# A minibinder against a Rhodobacterales Hint domain

The target is a Hedgehog/Intein (Hint) domain-containing protein from Rhodobacterales, possibly one domain of a longer chain. Its site combines short helices, strands and loops, and faces a three-helix binder of 78 residues.

Target sequence: MSYAKLQSPLGGSDLGTPSGLRPLSGVEATAEVLTRKGYKAADQLSSRDDVITRDKGILSIRDITRRTERSRMVRFAAEALGTDRPEQDLVLPARQLVLVRDWRAEALFGRHEAYVQAAALIDDQYITDDGMHQIDCVQIWLEAPSVLYVRGMEVLSAHGFDAALQPQT

Starting binder: QKISEEELYELLKEAYEKIFDKIVKRLRKLFPGEHDEPQKRMLKNIRYNMEEKIKEIVELYFSGEIDDEEIFIWFFFI

Here is the predicted structure of the unmutated complex.
Amino acid sequence: MSYAKLQSPLGGSDLGTPSGLRPLSGVEATAEVLTRKGYKAADQLSSRDDVITRDKGILSIRDITRRTERSRMVRFAAEALGTDRPEQDLVLPARQLVLVRDWRAEALFGRHEAYVQAAALIDDQYITDDGMHQIDCVQIWLEAPSVLYVRGMEVLSAHGFDAALQPQT
Amino acid sequence: QKISEEELYELLKEAYEKIFDKIVKRLRKLFPGEHDEPQKRMLKNIRYNMEEKIKEIVELYFSGEIDDEEIFIWFFFI
Repeated sequence: MSYAKLQSPLGGSDLGTPSGLRPLSGVEATAEVLTRKGYKAADQLSSRDDVITRDKGILSIRDITRRTERSRMVRFAAEALGTDRPEQDLVLPARQLVLVRDWRAEALFGRHEAYVQAAALIDDQYITDDGMHQIDCVQIWLEAPSVLYVRGMEVLSAHGFDAALQPQT
Repeated sequence: QKISEEELYELLKEAYEKIFDKIVKRLRKLFPGEHDEPQKRMLKNIRYNMEEKIKEIVELYFSGEIDDEEIFIWFFFI
């Protein structure tokens, strides 16, 4: 018996294609990531750089992987998630996990903070669907997944998917 | 295996309704009274995303790309 494929998950709306099921790390090549030496564009990073992380201090970059893709992008207005988060308007891929530490974490998970895919945060005012972009994505691999600063936005670095990420207790 | 695509879809839909009701309840506690427009729009977006997740989970399960354990892991990501 063949698996009956459900109709495409594509919605009929102009809001674009829903994000994929699995979180996927990536920042656009020109996005600035906070390093020990200040902000650097993601495409200028290498294993010679040390990044500043919220949860693990200063970590050396272990590896950089890149992909080119058409990606649904989410636009965060400056300070959409709090003071300096982000410091200025920022677009992130829809599947990128973002650390939320405000009412959204409590509402969605009953927690003080949580990782949430960027697309789940869309409110059509401060956090908006920016449509499909052709982008060069950069994944930043550290000794363990850690919270990076991308123009002040707190985002999870590259990770394999695993149940321990969240929304566990 | 016994469960049909429609049966799995309906099971996941019932589960997501319970999760969504919890989100609404917590949001009401945080913002008593009428919700501001951004909260309403975020709720609408979350509901839409949960419905699309259900469709994707069913598709992946019956294509053999995910197993029973993975349904629970992926279902609870928003």

All structures and binding changes here are computed, and none is confirmed by measurement. Mutations are always in the binder, and the residues they touch are the target's.

## Helix 2 and the flanking helices

Step 1 is Lys53→Asn + Glu56→Phe + Ser63→Ala. Lys53 and Glu56 rest on target Leu21, while Ser63 has no steady partner. These mutations are predicted to strengthen binding, and the variant becomes the working design. The binder shifts, Asn53 hydrogen-bonds to Gln117, and Phe56 meets Leu24 and Arg95. A ring plausibly suits those greasy side-chain surfaces better than a carboxylate, though no mutation is tested alone.

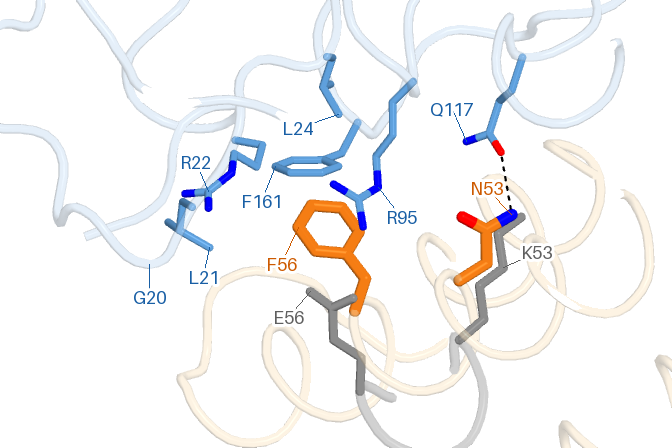
Glu56→Phe and Lys53→Asn near target Leu21, Leu24, Arg95 and Gln117, with old side chains gray, new ones orange and the target blue. Only one of the repeated predictions is pictured each time, with dashes for its possible hydrogen bonds; a bond that most other predictions lack is treated as absent in the text.

Step 2 is Leu27→Phe + Trp74→Phe + Phe76→Gln. Leu27 touches Trp103 and Ala107, Trp74 touches Leu24 and Phe161, and Phe76 grazes Phe109. The variant is predicted to bind more strongly, and it is carried forward as the working design. Phe27 keeps both partners, Phe74 keeps Phe161, and Gln76 gains a backbone hydrogen bond with Gln166. Aromatic packing against Trp103 may help, but the credit cannot be divided.

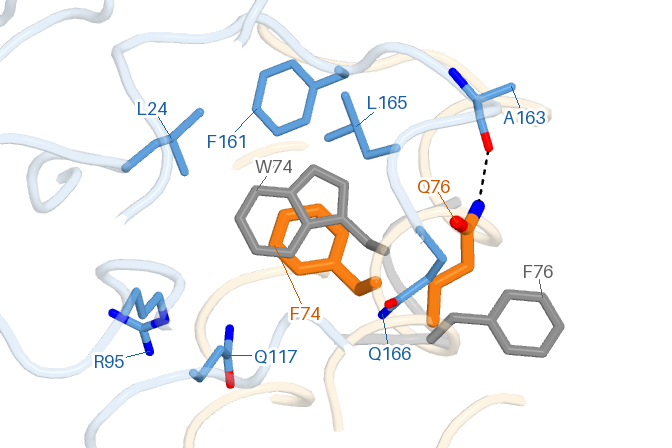
Trp74→Phe and Phe76→Gln near target Leu24, Phe161 and Gln166.

Step 3 is Leu30→Val + Tyr48→Arg + Glu65→Lys. Leu30 lies against Glu106 and Ala107, Tyr48 brushes Arg72, and Glu65 touches Leu21. The modelled complex shows impaired binding. The binder moves, Val30 reaches only Ala107, and Lys65 has no lasting partner. Arg48 sits near target Arg72, where like charges may repel.

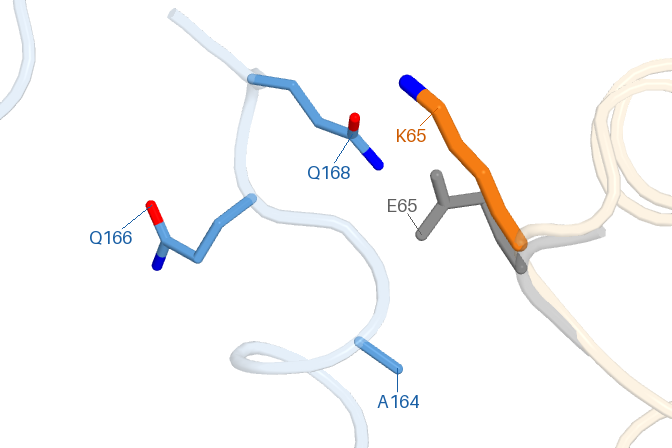
Glu65→Lys near target Ala164, Gln166 and Gln168, with the old binder laid onto the new pose.

## The helix 1 face and the end of helix 3

Step 4 is Phe31→Ile + Tyr48→Trp + Phe77→Leu. Phe31 touches Trp103, and Tyr48 skims Arg72. Phe77 contacts Leu97, Tyr115 and Gln166 and shares a backbone hydrogen bond with Gln117. This variant is predicted to bind about as tightly as the working design, which stays. Ile31 keeps Trp103, Trp48 leans on Arg72, and Leu77 retains only Leu97. The gain at 48 might offset the loss at 77.

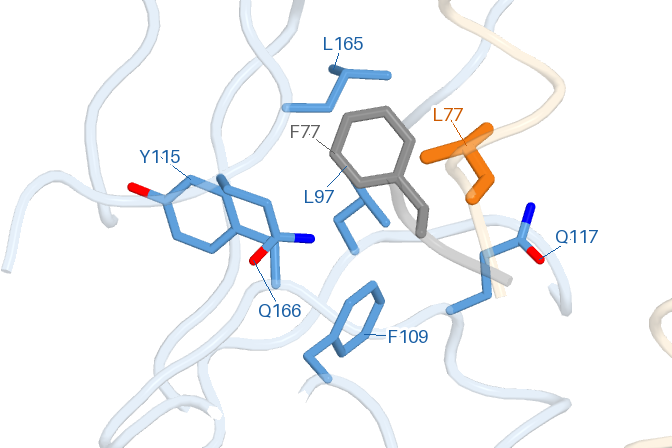
Phe77→Leu near target Leu97, Tyr115, Gln117 and Gln166.

Step 5 is Ile23→Leu + Arg26→Glu + Phe77→Met. Ile23 touches Leu108, and Phe77 occupies its Leu97 site. Arg26 spans Ala107, Phe109 and Gly110 and hydrogen-bonds to the Leu108 backbone. The mutations are predicted to render the binder far less potent. No reliable pose emerges, so contacts cannot explain the result. Glutamate's inability to donate arginine's hydrogen bond is one possibility.

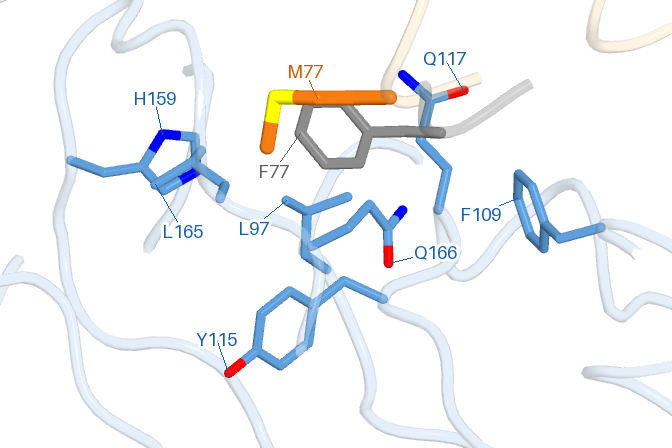
Phe77→Met near target Leu97, Tyr115 and Gln117, with the variant laid onto the earlier design's pose.

## The Arg95 patch and the surrounding contacts

Step 6 is Phe56→Asn + Glu59→Phe + Phe74→Met. Phe56 covers Arg22, Leu24 and Arg95, Glu59 grazes Gly20, and Phe74 touches Phe161. The computed interaction loses strength against the working design. In a shifted pose, Met74 keeps Phe161, Phe59 finds no partner, and Asn56 only brushes Leu21 and Arg95. Asparagine is likely too small and polar to replace the ring.

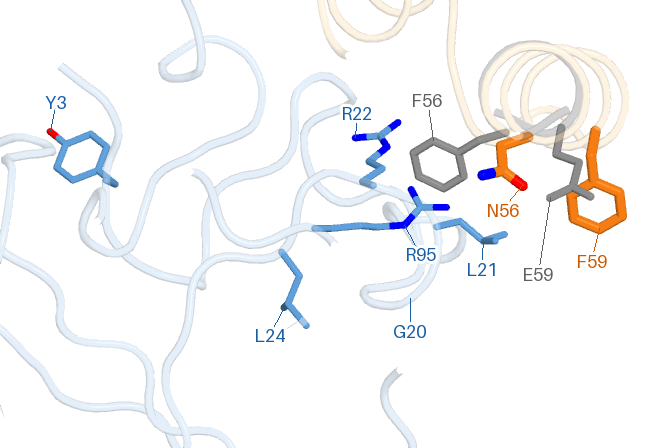
Phe56→Asn and Glu59→Phe near target Gly20, Arg22, Leu24 and Arg95.

Step 7 is Phe27→Ile + Glu52→Lys + Ile66→Leu. Phe27 sits on Trp103 and Ala107, Glu52 skims Arg95, and Ile66 touches Phe161. Binding is expected to weaken sharply. Ile27 loses Trp103, Leu66 merely grazes Arg22, and Lys52 approaches target Arg72. Lost packing and charge repulsion could both contribute.

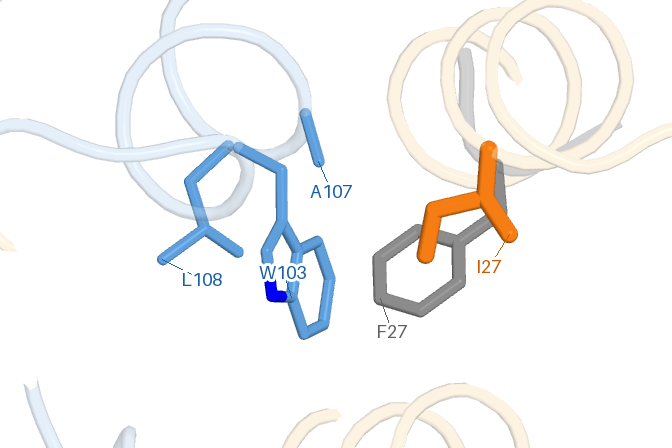
Phe27→Ile near target Trp103, Ala107 and Leu108.

Step 8 is Phe56→Asn + Ala63→Pro + Gln76→Val. Phe56 covers the Arg95 patch, Ala63 has no steady contact, and Gln76 has its backbone bond with Gln166. The variant is predicted to bind much less strongly. The pose changes, and none of the new residues holds a contact. Beyond the loss of the ring, proline may distort helix 2, since it lacks a backbone NH.

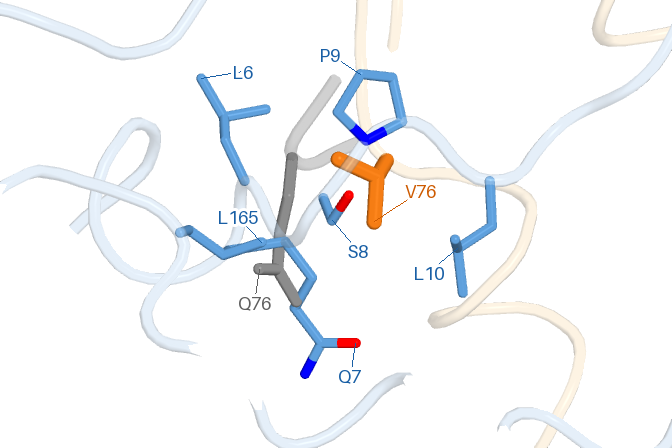
Gln76→Val near target Leu6, Pro9, Leu10 and Leu165, with the old binder laid onto the new pose.

Step 9 is Leu60→Ile + Gln76→Leu + Ile78→Met. Leu60 bridges Leu21 and Phe161, Gln76 bonds with Gln166, and Ile78 touches Leu108, Phe109 and Ala120. The modelled complex shows essentially unchanged binding, and the mutations are not kept. Ile60 retains Phe161, Met78 retains Leu108 and Phe109, and Leu76 just brushes Phe109. Hydrophobic swaps seem tolerated here, and the Gln166 bond looks dispensable.

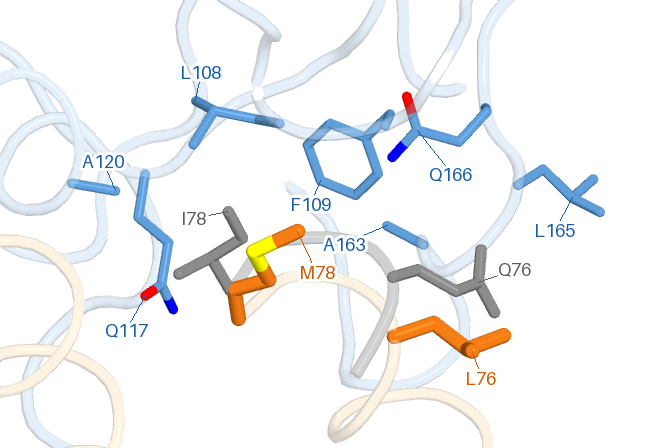
Ile78→Met and Gln76→Leu near target Leu108, Phe109, Ala120 and Gln166.

Step 10 is Phe56→Leu + Leu60→Ser + Glu65→His. Phe56 spans Arg22, Leu24 and Arg95, Leu60 and Glu65 share Leu21, and Leu60 also meets Phe161. This variant is predicted to bind less tightly than the working design. As the binder shifts, Leu56 keeps only Arg95, Ser60 grazes Leu21, and His65 grazes Pro18. Smaller side chains probably leave this hydrophobic surface poorly covered.

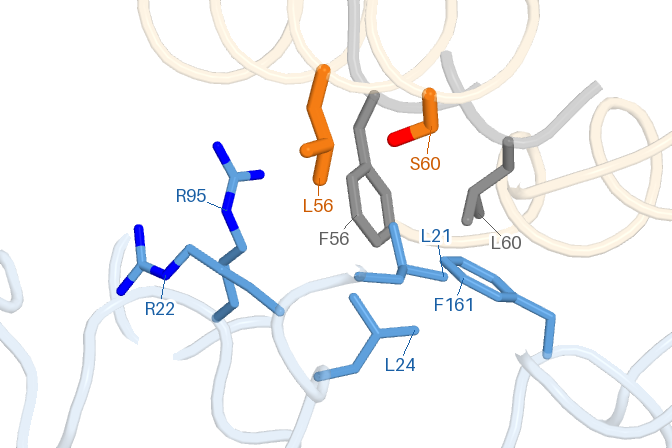
Phe56→Leu and Leu60→Ser near target Leu21, Leu24, Arg95 and Phe161.

## Around Gln117 and the binder's C-terminus

Step 11 is Asn53→Asp + Ile73→Phe + Ile78→Val. Asn53 hydrogen-bonds to Arg95 and Gln117, Ile73 touches Phe161 and Asp162, and Ile78 meets Leu108, Phe109 and Ala120. The mutations make the binder much less potent, as computed. The pose shifts, Asp53 only skims Leu21, and Phe73 and Val78 lose steady contact. Aspartate lacks the amide's hydrogen-bond donor, which may matter, as may the extra bulk at 73.

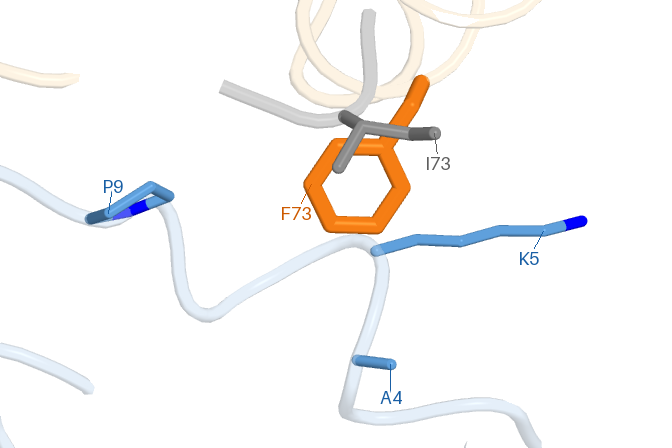
Ile73→Phe near target Ala4, Lys5 and Pro9, with the old binder laid onto the new pose.

Step 12 is Asn49→Gly + Glu65→Leu + Ile78→Val. Asn49 hydrogen-bonds to Gln117 and rests on Ala119 and Ala120. Glu65 touches Leu21, and Ile78 sits by Leu108, Phe109 and Ala120. The predicted interaction loses a great deal of strength. In the altered pose, Gly49 and Leu65 hold nothing, Val78 makes only glancing contacts, and the binder's Asn53 also loses Gln117. Glycine removes the amide and may loosen the helix.

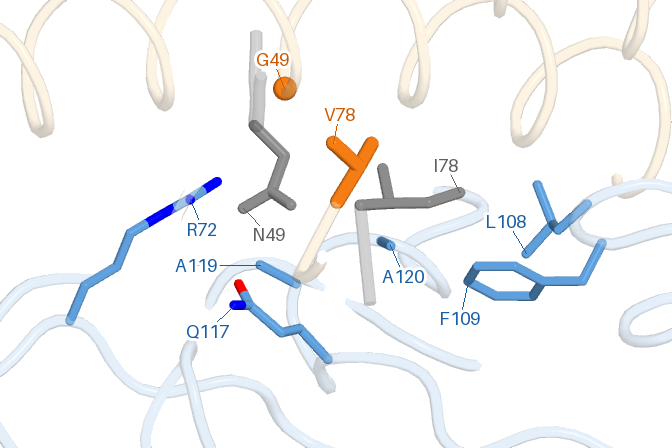
Ile78→Val and Asn49→Gly near target Phe109, Gln117, Ala119 and Ala120.

Step 13 is Asn45→Ser + Gln76→Arg + Phe77→Ile. Asn45 hydrogen-bonds to Asp124 and the Ile122 backbone, Gln76 bonds with Gln166, and Phe77 lies among Leu97, Tyr115 and Gln166. The predicted effect is weaker binding. Ser45 touches Ile122 but makes neither bond, Arg76 grazes Phe109, and Ile77 rests only on Gln117. Serine may be too short, and branched isoleucine poorly shaped to reach Leu97.

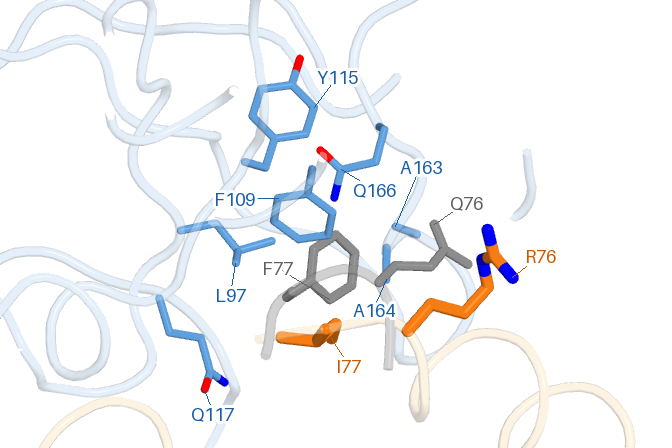
Phe77→Ile and Gln76→Arg near target Leu97, Phe109, Gln117 and Gln166.

## Aromatic contacts and the middle of helix 2

Step 14 is Phe56→Trp + Glu65→Ser + Ile78→Val. Phe56 covers Arg22, Leu24 and Arg95, Glu65 touches Leu21, and Ile78 meets Leu108, Phe109 and Ala120. The variant is expected to bind about as strongly, so the working design stands. Trp56 contacts Leu24, Arg95 and Phe161, Ser65 skims Leu21, and Val78 keeps Leu108 and Phe109. Either ring seems to serve at 56, and Val78 alone is unlikely to explain steps 11 and 12.

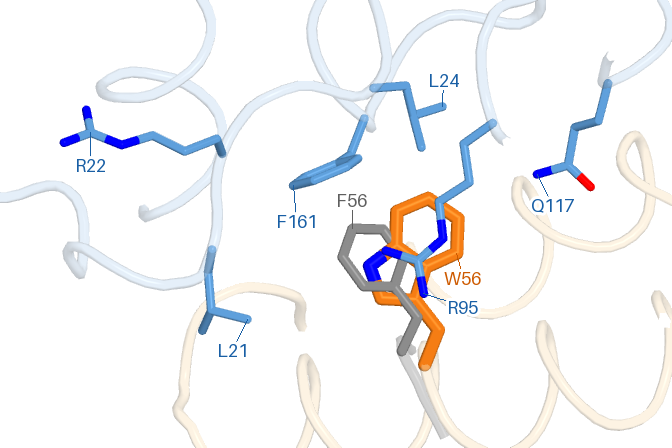
Phe56→Trp near target Arg22, Leu24, Arg95 and Phe161.

Step 15 is Arg26→Tyr + Glu70→Met + Phe77→Arg. Arg26 bonds to the Leu108 backbone, Glu70 touches Phe161, and Phe77 fills its site beside Leu97 and Tyr115. The modelled complex shows severely impaired binding. Tyr26 touches Ala107 and Gly110 without the bond, Met70 moves to Asp162, and Arg77 only brushes Phe161, Asp162 and Ala163. A charged group probably fits the Leu97 site poorly.

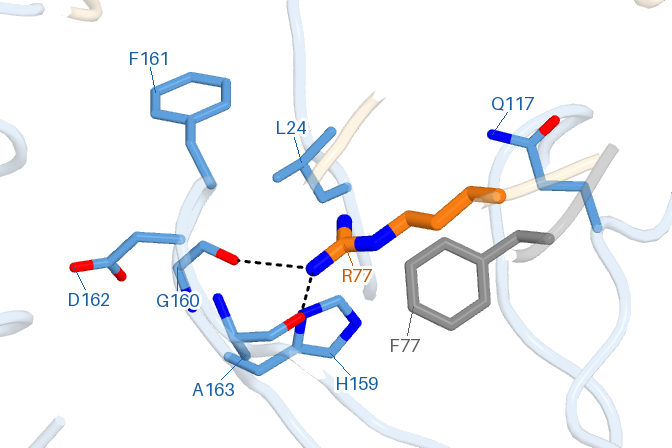
Phe77→Arg near target Gln117, Phe161, Asp162 and Ala163.

Step 16 is Asn45→Glu + Glu52→Leu + Phe77→Trp. Asn45 bonds to Ile122 and Asp124, Glu52 grazes Arg95, and Phe77 has its packing and its backbone bond with Gln117. This variant is predicted to bind far less tightly than the working design. Glu45 forms a salt bridge with Arg72, Leu52 touches Leu15, and Trp77 meets Leu97, His159 and Phe161. The binder shifts, and helix 1 loses contacts with Trp103 and Ala107. The new contacts apparently cannot replace the old ones.

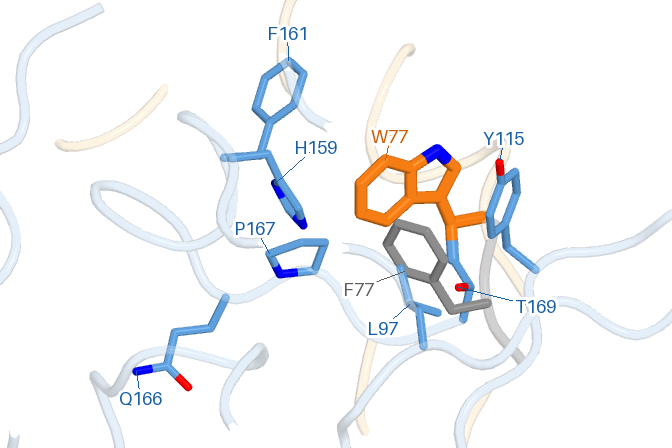
Phe77→Trp near target Leu97, Tyr115, His159 and Phe161.

## The whole interface

The best design overall comes from step 2 and is predicted to bind better than the start, with a confidently modelled interface. It carries Leu27→Phe + Lys53→Asn + Glu56→Phe + Ser63→Ala + Trp74→Phe + Phe76→Gln.

Final binder: QKISEEELYELLKEAYEKIFDKIVKRFRKLFPGEHDEPQKRMLKNIRYNMEENIKFIVELYFAGEIDDEEIFIFFQFI

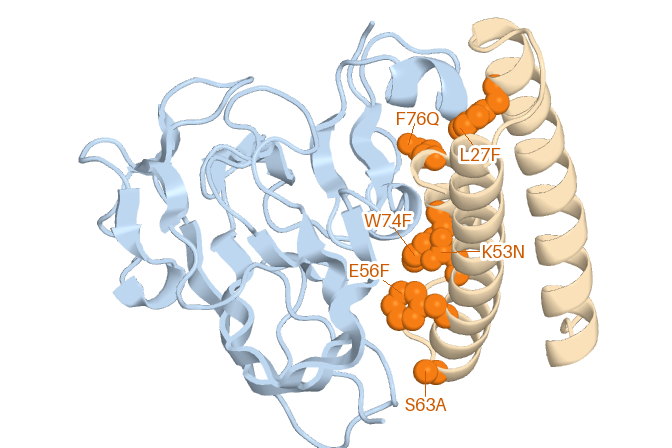
The final complex, with the target pale blue, the binder pale orange and side chains that differ from the start as orange spheres.

Because every step combines mutations, individual preferences are inferred. The predictions favor asparagines at binder positions 45, 49 and 53, hydrogen-bonding to target Ile122, Asp124, Gln117 and Arg95. On helix 1, they favor Arg26 at the target's Leu108 backbone and Phe27 against its Trp103.

They also favor an aromatic at 56, over target Leu24 and Arg95, and hydrophobic side chains at 60 and 78, facing Phe161 and Leu108 respectively. Position 77 suits phenylalanine beside target Leu97, with leucine tolerated in one combination. The side chains at 65 and 76 appear less critical.

The models argue against positive charge at 48 or 52 near target Arg72, small polar residues at 56 or 60, arginine or tryptophan at 77, and glycine or proline in helix 2.